A minibinder against a helical face of a decarboxylase

The target is 2-oxo-4-hydroxy-4-carboxy-5-ureidoimidazoline decarboxylase from Actinomycetes, and the site poses a problem of mixed chemistry. Its helices display glycine, alanine, valine and leucine among long polar and charged side chains, so a partner must cover nonpolar surface while accommodating groups that are costly to strip of water. All structures and binding outcomes here come from computation, and none has been measured.

Target sequence: MIDTRTPEARERLSAALGIARWVAEVADGGPYATVDELVAAGEQAAAGLTDAELDEAVGHHPRIGERSEGDGDGSRLSAGEQAGLGPREEGVDAALARGNEVYEGRFGRVFLIRAAGRSRQEVLDELQRRLKNDDEAEAAEAKEQLRQIAALRIAALFEEA

Starting minibinder, 63 residues: GEAEVAKIIKGMTDRGVTLYINFLQEVLRENPDMDPEERRQNELELRMFKAARERRRRERGQQ

Predicted structure:
């Protein structure tokens, strides 16, 4: 059983997705028999993310290619999530940095993408595609990426050693 | 298409247009093996953004 109603568990959930309503909803739905059930509850609670909640969550995510400052769970999770991107490549990283600036100017938030399982080139391709979305379509995609990131973080944070 | 790109341009600041030009130039430079149709689309977009930047500069000069 995974008891999500403890202060420690709530802090872990907040590191997975920094949305107060989501944390409360998932935590109060516990305890859970398995990590998979916890992940499913998290996905269900995130199905109705609002634009305000997207904005709330975004402040906890570094840009792709940047490391988060600090040594908390969020910083360790961000580093692990970007490890699959591979070594920095000057030209691809330069394009990503310029694309992030364009994205932030267009949409008013950092570019959010599940980096785990993607190469640097695949992230760049997605950034270019998403730069062409209108605001509503892009908010929907950003919310979906947040849901995917949260699922991976729950698995990482609640997986037994 | 061109209509989609024109819509994107219309919603951008002058700085945004310049940043997008720089972005497309980096994408083209870093992908010499790019699919030929994808390259053509990126080059078209780049030309459209450059033309828009020049048009905006002329419009400011008319004021």
């Amino acid at each position: 059983m995974i008891d999500t109603r403890t202060p420690e568990a709530r802090e872990r959930l907040s590191a997975a997705l920094g949305i107060a309503r989501w944390v409360a909803e998932v935590a109060d739905g516990g305890p859970y028999a398995t990590v998979d059930e916890l992940v499913a509850a998290g996905e269900q609670a995130a199905a109705g993310l609002t634009d305000a909640e997207l904005d709330e969550a975004v402040g906890h995510h570094p840009r792709i290619g940047e490391r988060s400052e600090g040594d908390g769970d969020g910083s360790r999770l961000s580093a692990g999530e970007q490890a699959g991107l591979g070594p920095r490549e000057e030209g691809v990283d330069a394009a990503l940095a310029r694309g992030n600036e364009v994205y932030e100017g267009r949409f008013g938030r950092v570019f959010l993408i599940r980096a785990a399982g993607r190469s640097r080139q695949e992230v760049l391709d997605e950034l270019q595609r998403r730069l062409k979305n209108d605001d509503e379509a892009e908010a929907a995609e950003a919310k979906e990426q947040l849901r995917q990131i949260a699922a991976l973080r729950i698995a990482a944070l609640f997986e037994e050693a | 298409g061109e209509a989609e790109v024109a819509k994107i341009i219309k919603g951008m600041t002058d700085r945004g247009v310049t940043l997008y030009i720089n972005f497309l130039q980096e994408v083209l430079r870093e992908n010499p093996d790019m699919d030929p149709e994808e390259r053509r689309q990126n080059e078209l977009e780049l030309r459209m953004f450059k033309a828009a930047r020049e048009r905006r500069r002329r419009e400011r000069g008319q004021q």

Each step alters the current lead, the best design so far, and is judged against it. The starting design holds that place first.

Step 1, F23L in the binder's second helix, is predicted to destabilize the complex. The original ring lies against target A95, R98, G99, L124, Q128 and L131, whereas the leucine variant cannot be placed reliably. Leucine is also hydrophobic, but is probably too small to span this patch.

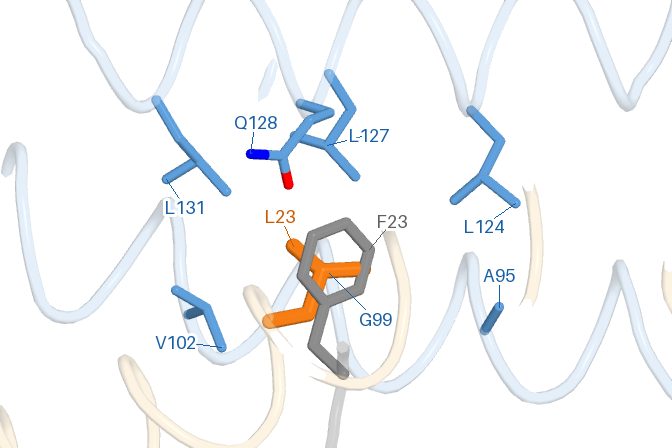
F23L near target A95, G99, L124 and L131, with the old side chain gray, the new one orange and target residues blue. Here and below, any dashes link polar atoms that lie close in one sampled model; the description keeps to bonds found in a majority of the models.

In step 2, the neighboring substitution L24M is expected to reduce affinity. The leucine only grazes target Q128, which does not explain why methionine leaves the binding mode uncertain. It may help support the binder's own fold.

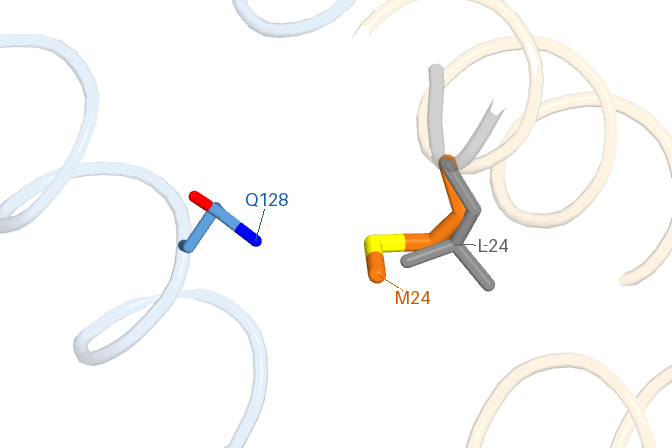
L24M beside target Q128.

Step 3 combines E4F, I8A, L19F and F23V, and the set is predicted to destabilize the complex. Binder E4 has no lasting partner, but I8 rests on target R106 and K132, L19 on target E101, and F23 on its broad patch. No dependable arrangement emerges afterward. Shrinking residues 8 and 23 plausibly costs packing, though the effects cannot be separated.

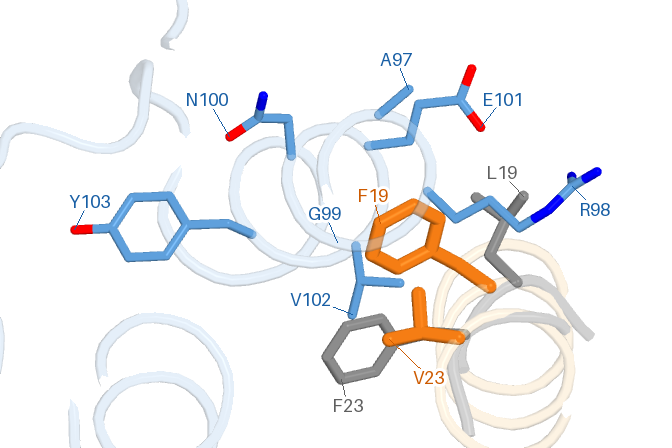
F23V and L19F overlaid on the earlier pose, near target R98, G99, E101 and V102.

With F23Q in step 4, affinity is expected to fall. The ring's contacts give way to an ill-defined interface. Glutamine has reach, but its amide would presumably shed water for little return among the target's alanine and leucines.

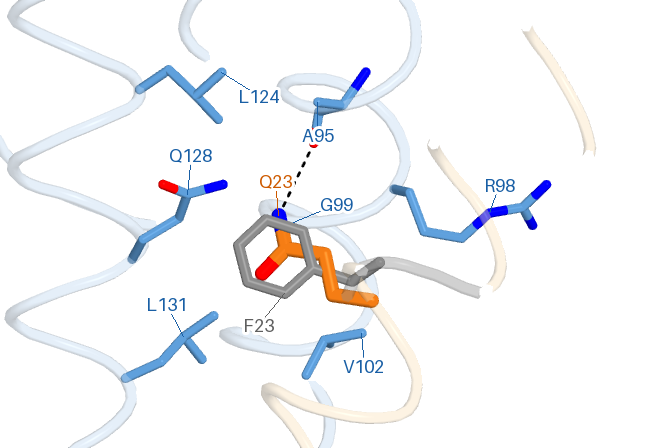
F23Q among target A95, R98, G99, L124, Q128 and L131.

Step 5 makes Y20M in the second helix and is predicted to destabilize the complex. The tyrosine covers target V102 and L131, while the methionine variant has no clear placement. A flexible chain may be a poor replacement for a flat, rigid ring here.

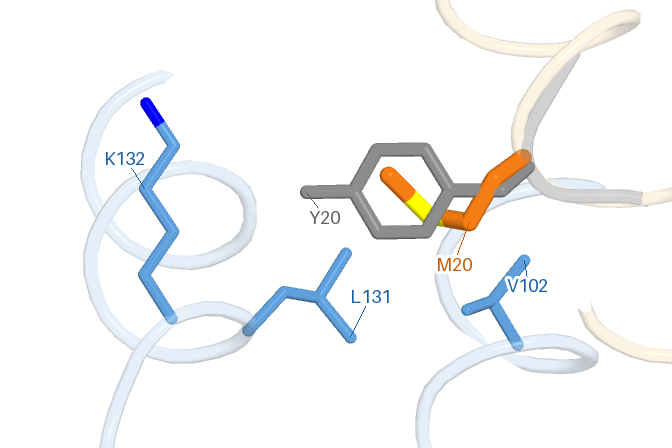
Y20M overlaid on the earlier pose, with target V102, L131 and K132.

E4W, in the first helix, leaves expected affinity essentially unchanged in step 6. Tryptophan leans on target K132, where glutamate had no persistent contact. The added contact brings no evident benefit, and the substitution is not kept.

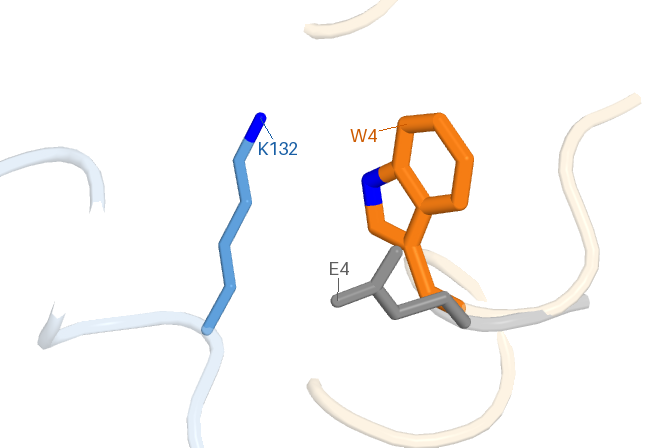
E4W beside target K132.

Step 7 brings L24F, E30K, N31D and E45D, which together are expected to reduce affinity. In the current lead, binder L24 and N31 skim target Q128 and Q121, E30 sits against target G91, and E45 forms a salt bridge with target K132. The variant's contacts are unresolved. Aspartate might be too short for that bridge, but any of the substitutions could contribute.

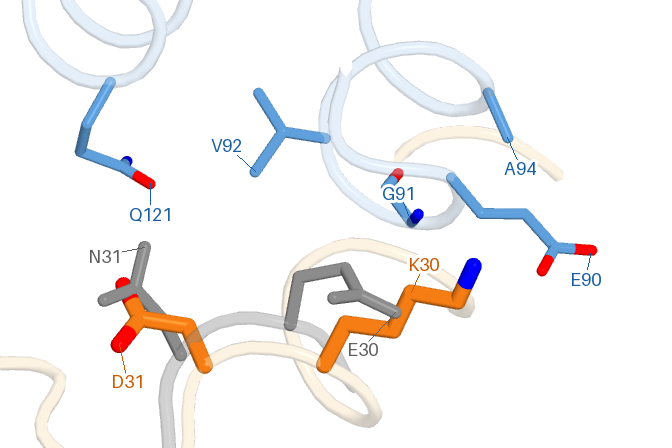
E30K and N31D overlaid on the earlier pose, near target E90, G91 and Q121.

Step 8, E45Q alone in the third helix, is predicted to destabilize the complex. Glutamine keeps roughly the shape of glutamate but lacks the charge that pairs with target K132, and the binder's position becomes doubtful. This suggests that the charge itself matters.

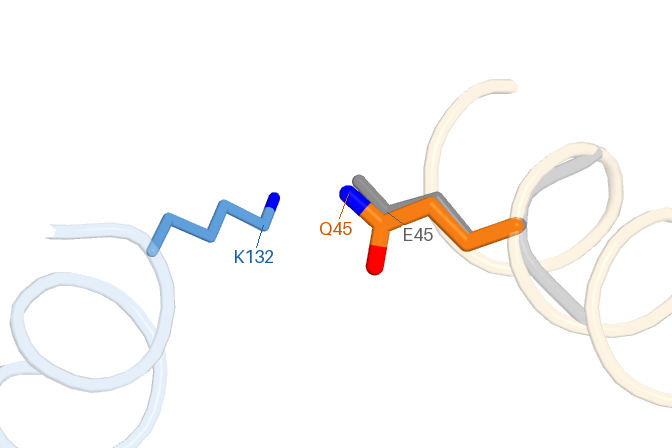
E45Q overlaid on the earlier pose, beside target K132.

Lower affinity is expected from N42S in step 9. On the third helix, the asparagine hydrogen-bonds to target Q128; with serine, no trustworthy interface is modelled. The shorter side chain probably cannot reach its partner. The starting design remains the current lead.

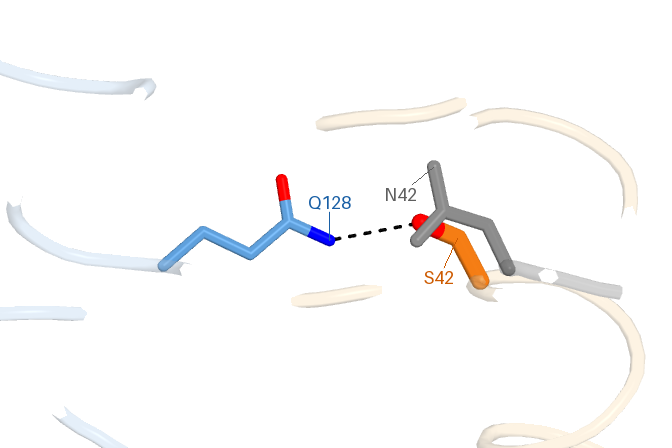
N42S beside target Q128.

Step 10 makes M12F, in the loop after the first helix, and is predicted to stabilize the complex greatly. Methionine merely brushes target R106, whereas phenylalanine settles against it. Elsewhere, binder R15 gains a salt bridge with target E101. Aromatic rings pair well with arginine's aliphatic stem and flat cationic head, and this one may also steady the loop. The variant becomes the current lead.

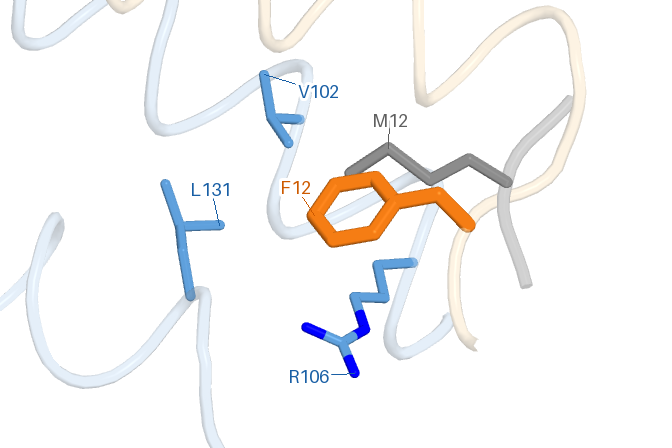
M12F with target V102, R106 and L131.

In step 11, G11S at the end of the first helix is expected to enhance affinity. Glycine scarcely meets target R106, but serine forms a hydrogen bond to it. The likely benefit is a polar partner for an arginine already held against binder F12. Serine is carried forward.

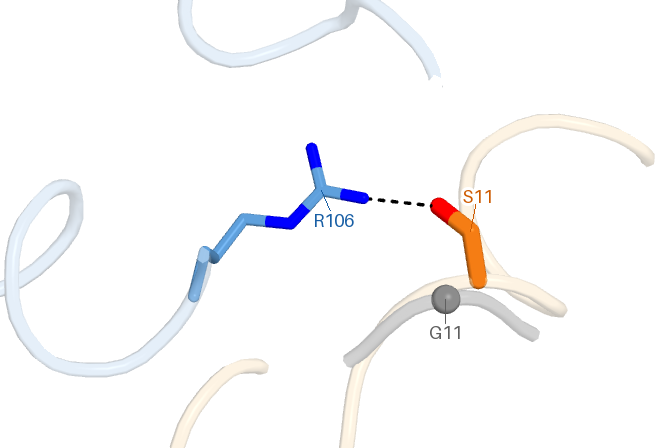
G11S beside target R106.

Step 12, S11Q, makes no appreciable difference to predicted stability. Glutamine retains a hydrogen bond to target R106 and also lies against target D134. The shared hydrogen bond seems to matter more than the extra reach, and serine stays.

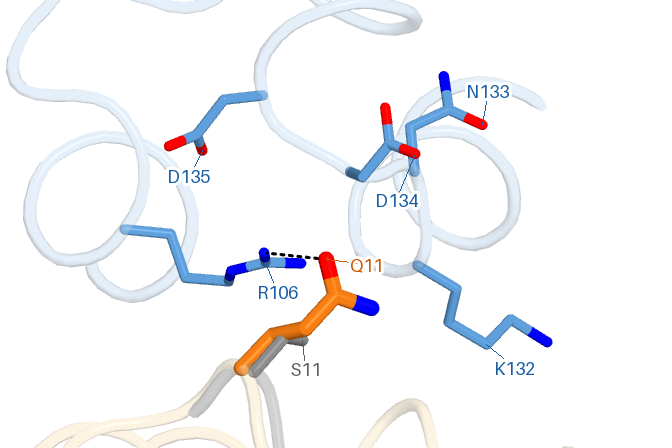
S11Q near target R106 and D134.

Step 13 joins A6R, I8L, S11T and E26V, a combination predicted to stabilize the complex. Binder residue 6 has no steady contact in either form, and residue 8 stays against target K132. Threonine keeps the hydrogen bond to target R106 and adds a backbone hydrogen bond to the same residue. On the second helix, valine retains glutamate's contacts with target A94 and A95 but gives up R98.

Meanwhile, binder L19 loses its packing against target E101, as does binder Y20 against target L131. The added hydrogen bond and a nonpolar group over the alanines may outweigh these losses, although no single substitution can be credited. All four pass into the current lead.

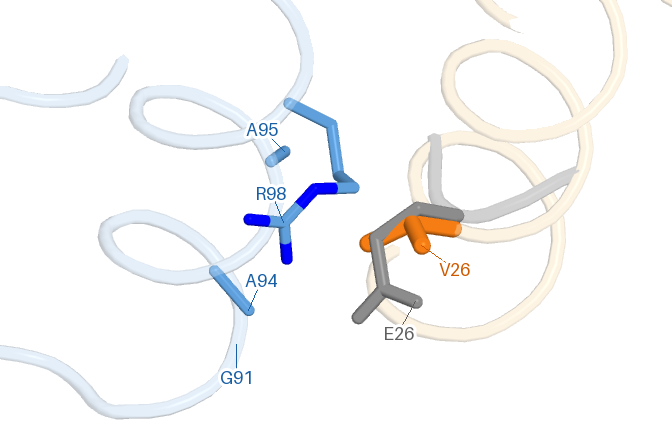
E26V with target G91, A94, A95 and R98.

F23R, V26T, E30L and N31S, made together in step 14, are expected to reduce affinity sharply. They alter the binder stretch that covers target G91, A94, A95 and the patch around L124, and the variant has no credible docking geometry. Burying a charge in place of the ring is a likely cause, consistent with the other replacements of F23 but not isolated here.

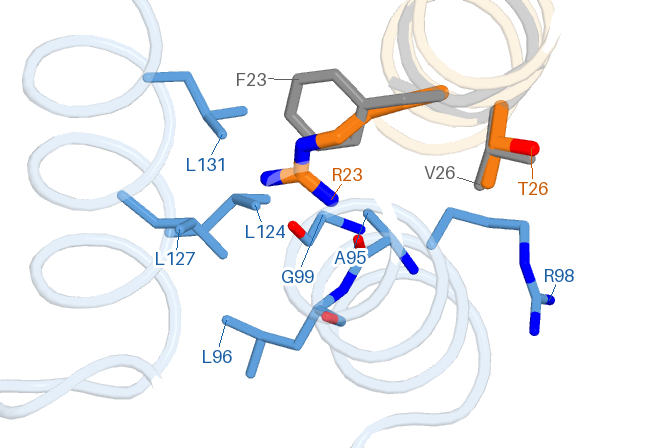
F23R and V26T overlaid on the earlier pose, near target A95, R98, L124 and L131.

Step 15, E38G in the third helix, is predicted to be about neutral for stability. Glutamate lies near the like charge of target D125, and glycine makes no lasting contact. The repulsion may be weak, or its relief may be offset by glycine's low helix propensity. The current lead keeps E38.

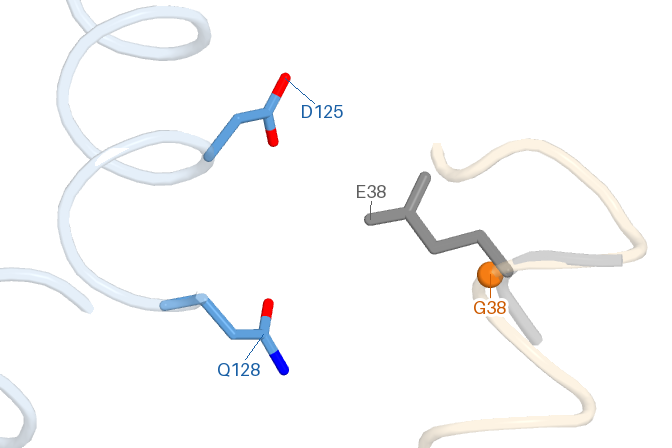
E38G near target D125 and Q128.

Expected affinity holds level in step 16, with N31M in the loop after the second helix. Asparagine only just reaches target Q121, while methionine rests on target V92 and L124. Ordering a flexible side chain may cost as much as this packing returns, and it is not adopted.

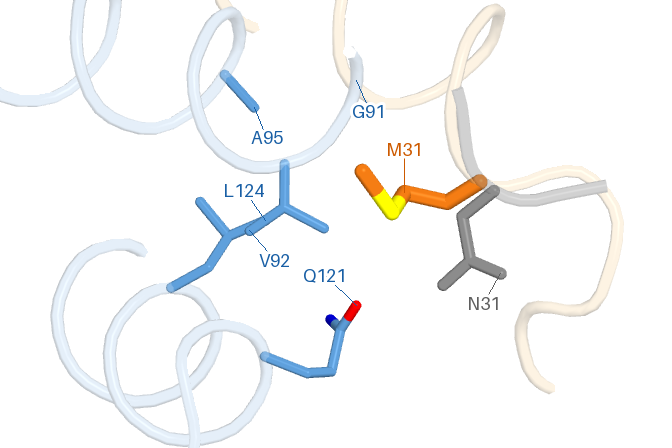
N31M with target V92, Q121 and L124.

Step 17 introduces L8K, T11I, Y20R and L24K, and is predicted to destabilize the complex severely. Beforehand, binder L8 lies on target K132, T11 bonds to target R106, and Y20 and L24 touch the target lightly. Afterward, the interface cannot be assigned with confidence. Isoleucine lacks the hydroxyl, and the new positive charges may be repelled by target R106 and K132, but their shares are unknown.

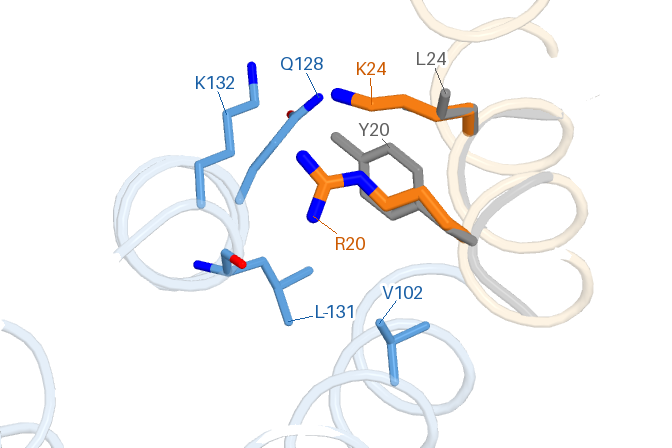
Y20R and L24K overlaid on the earlier pose, near target V102, Q128, L131 and K132.

The best design overall is that of step 13, which carries A6R, I8L, G11T, M12F and E26V relative to the start. Its interface is modelled with confidence, and its predicted complex is far more stable than the starting one.

Final sequence: GEAEVRKLIKTFTDRGVTLYINFLQVVLRENPDMDPEERRQNELELRMFKAARERRRRERGQQ

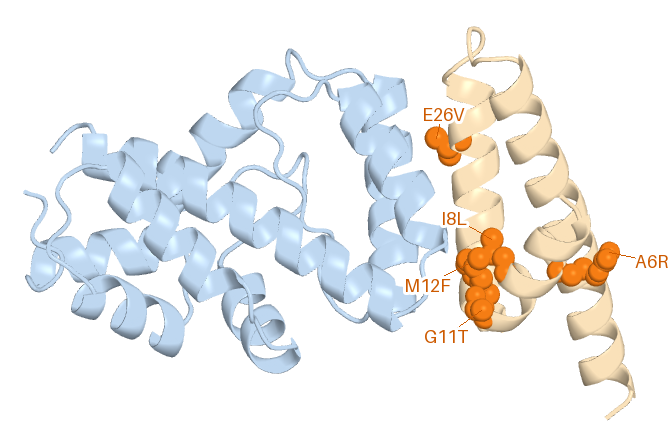
The whole final complex, with the target pale blue, the binder pale orange and side chains that differ from the start as orange spheres.

The predictions favor a binder anchored by phenylalanine at position 23, spanning the target patch around A95, G99, L124 and L131. They also favor engaging target R106 with an aromatic ring at binder position 12 and a hydrogen-bonding side chain, such as serine or threonine, at 11. On the third helix, they prefer asparagine at 42 for target Q128 and glutamate at 45 for target K132. Aliphatic residues suit binder positions 8 and 26, although that evidence comes from combined substitutions, and Y20 and L24 are worth retaining despite their light final contacts.

The same predictions argue against smaller or polar residues at binder position 23, a shorter side chain at 42 and loss of charge at 45, and more tentatively against clustering positive charges near target R106 and K132. Extra peripheral packing from binder positions 4 or 31 brings no expected gain in affinity.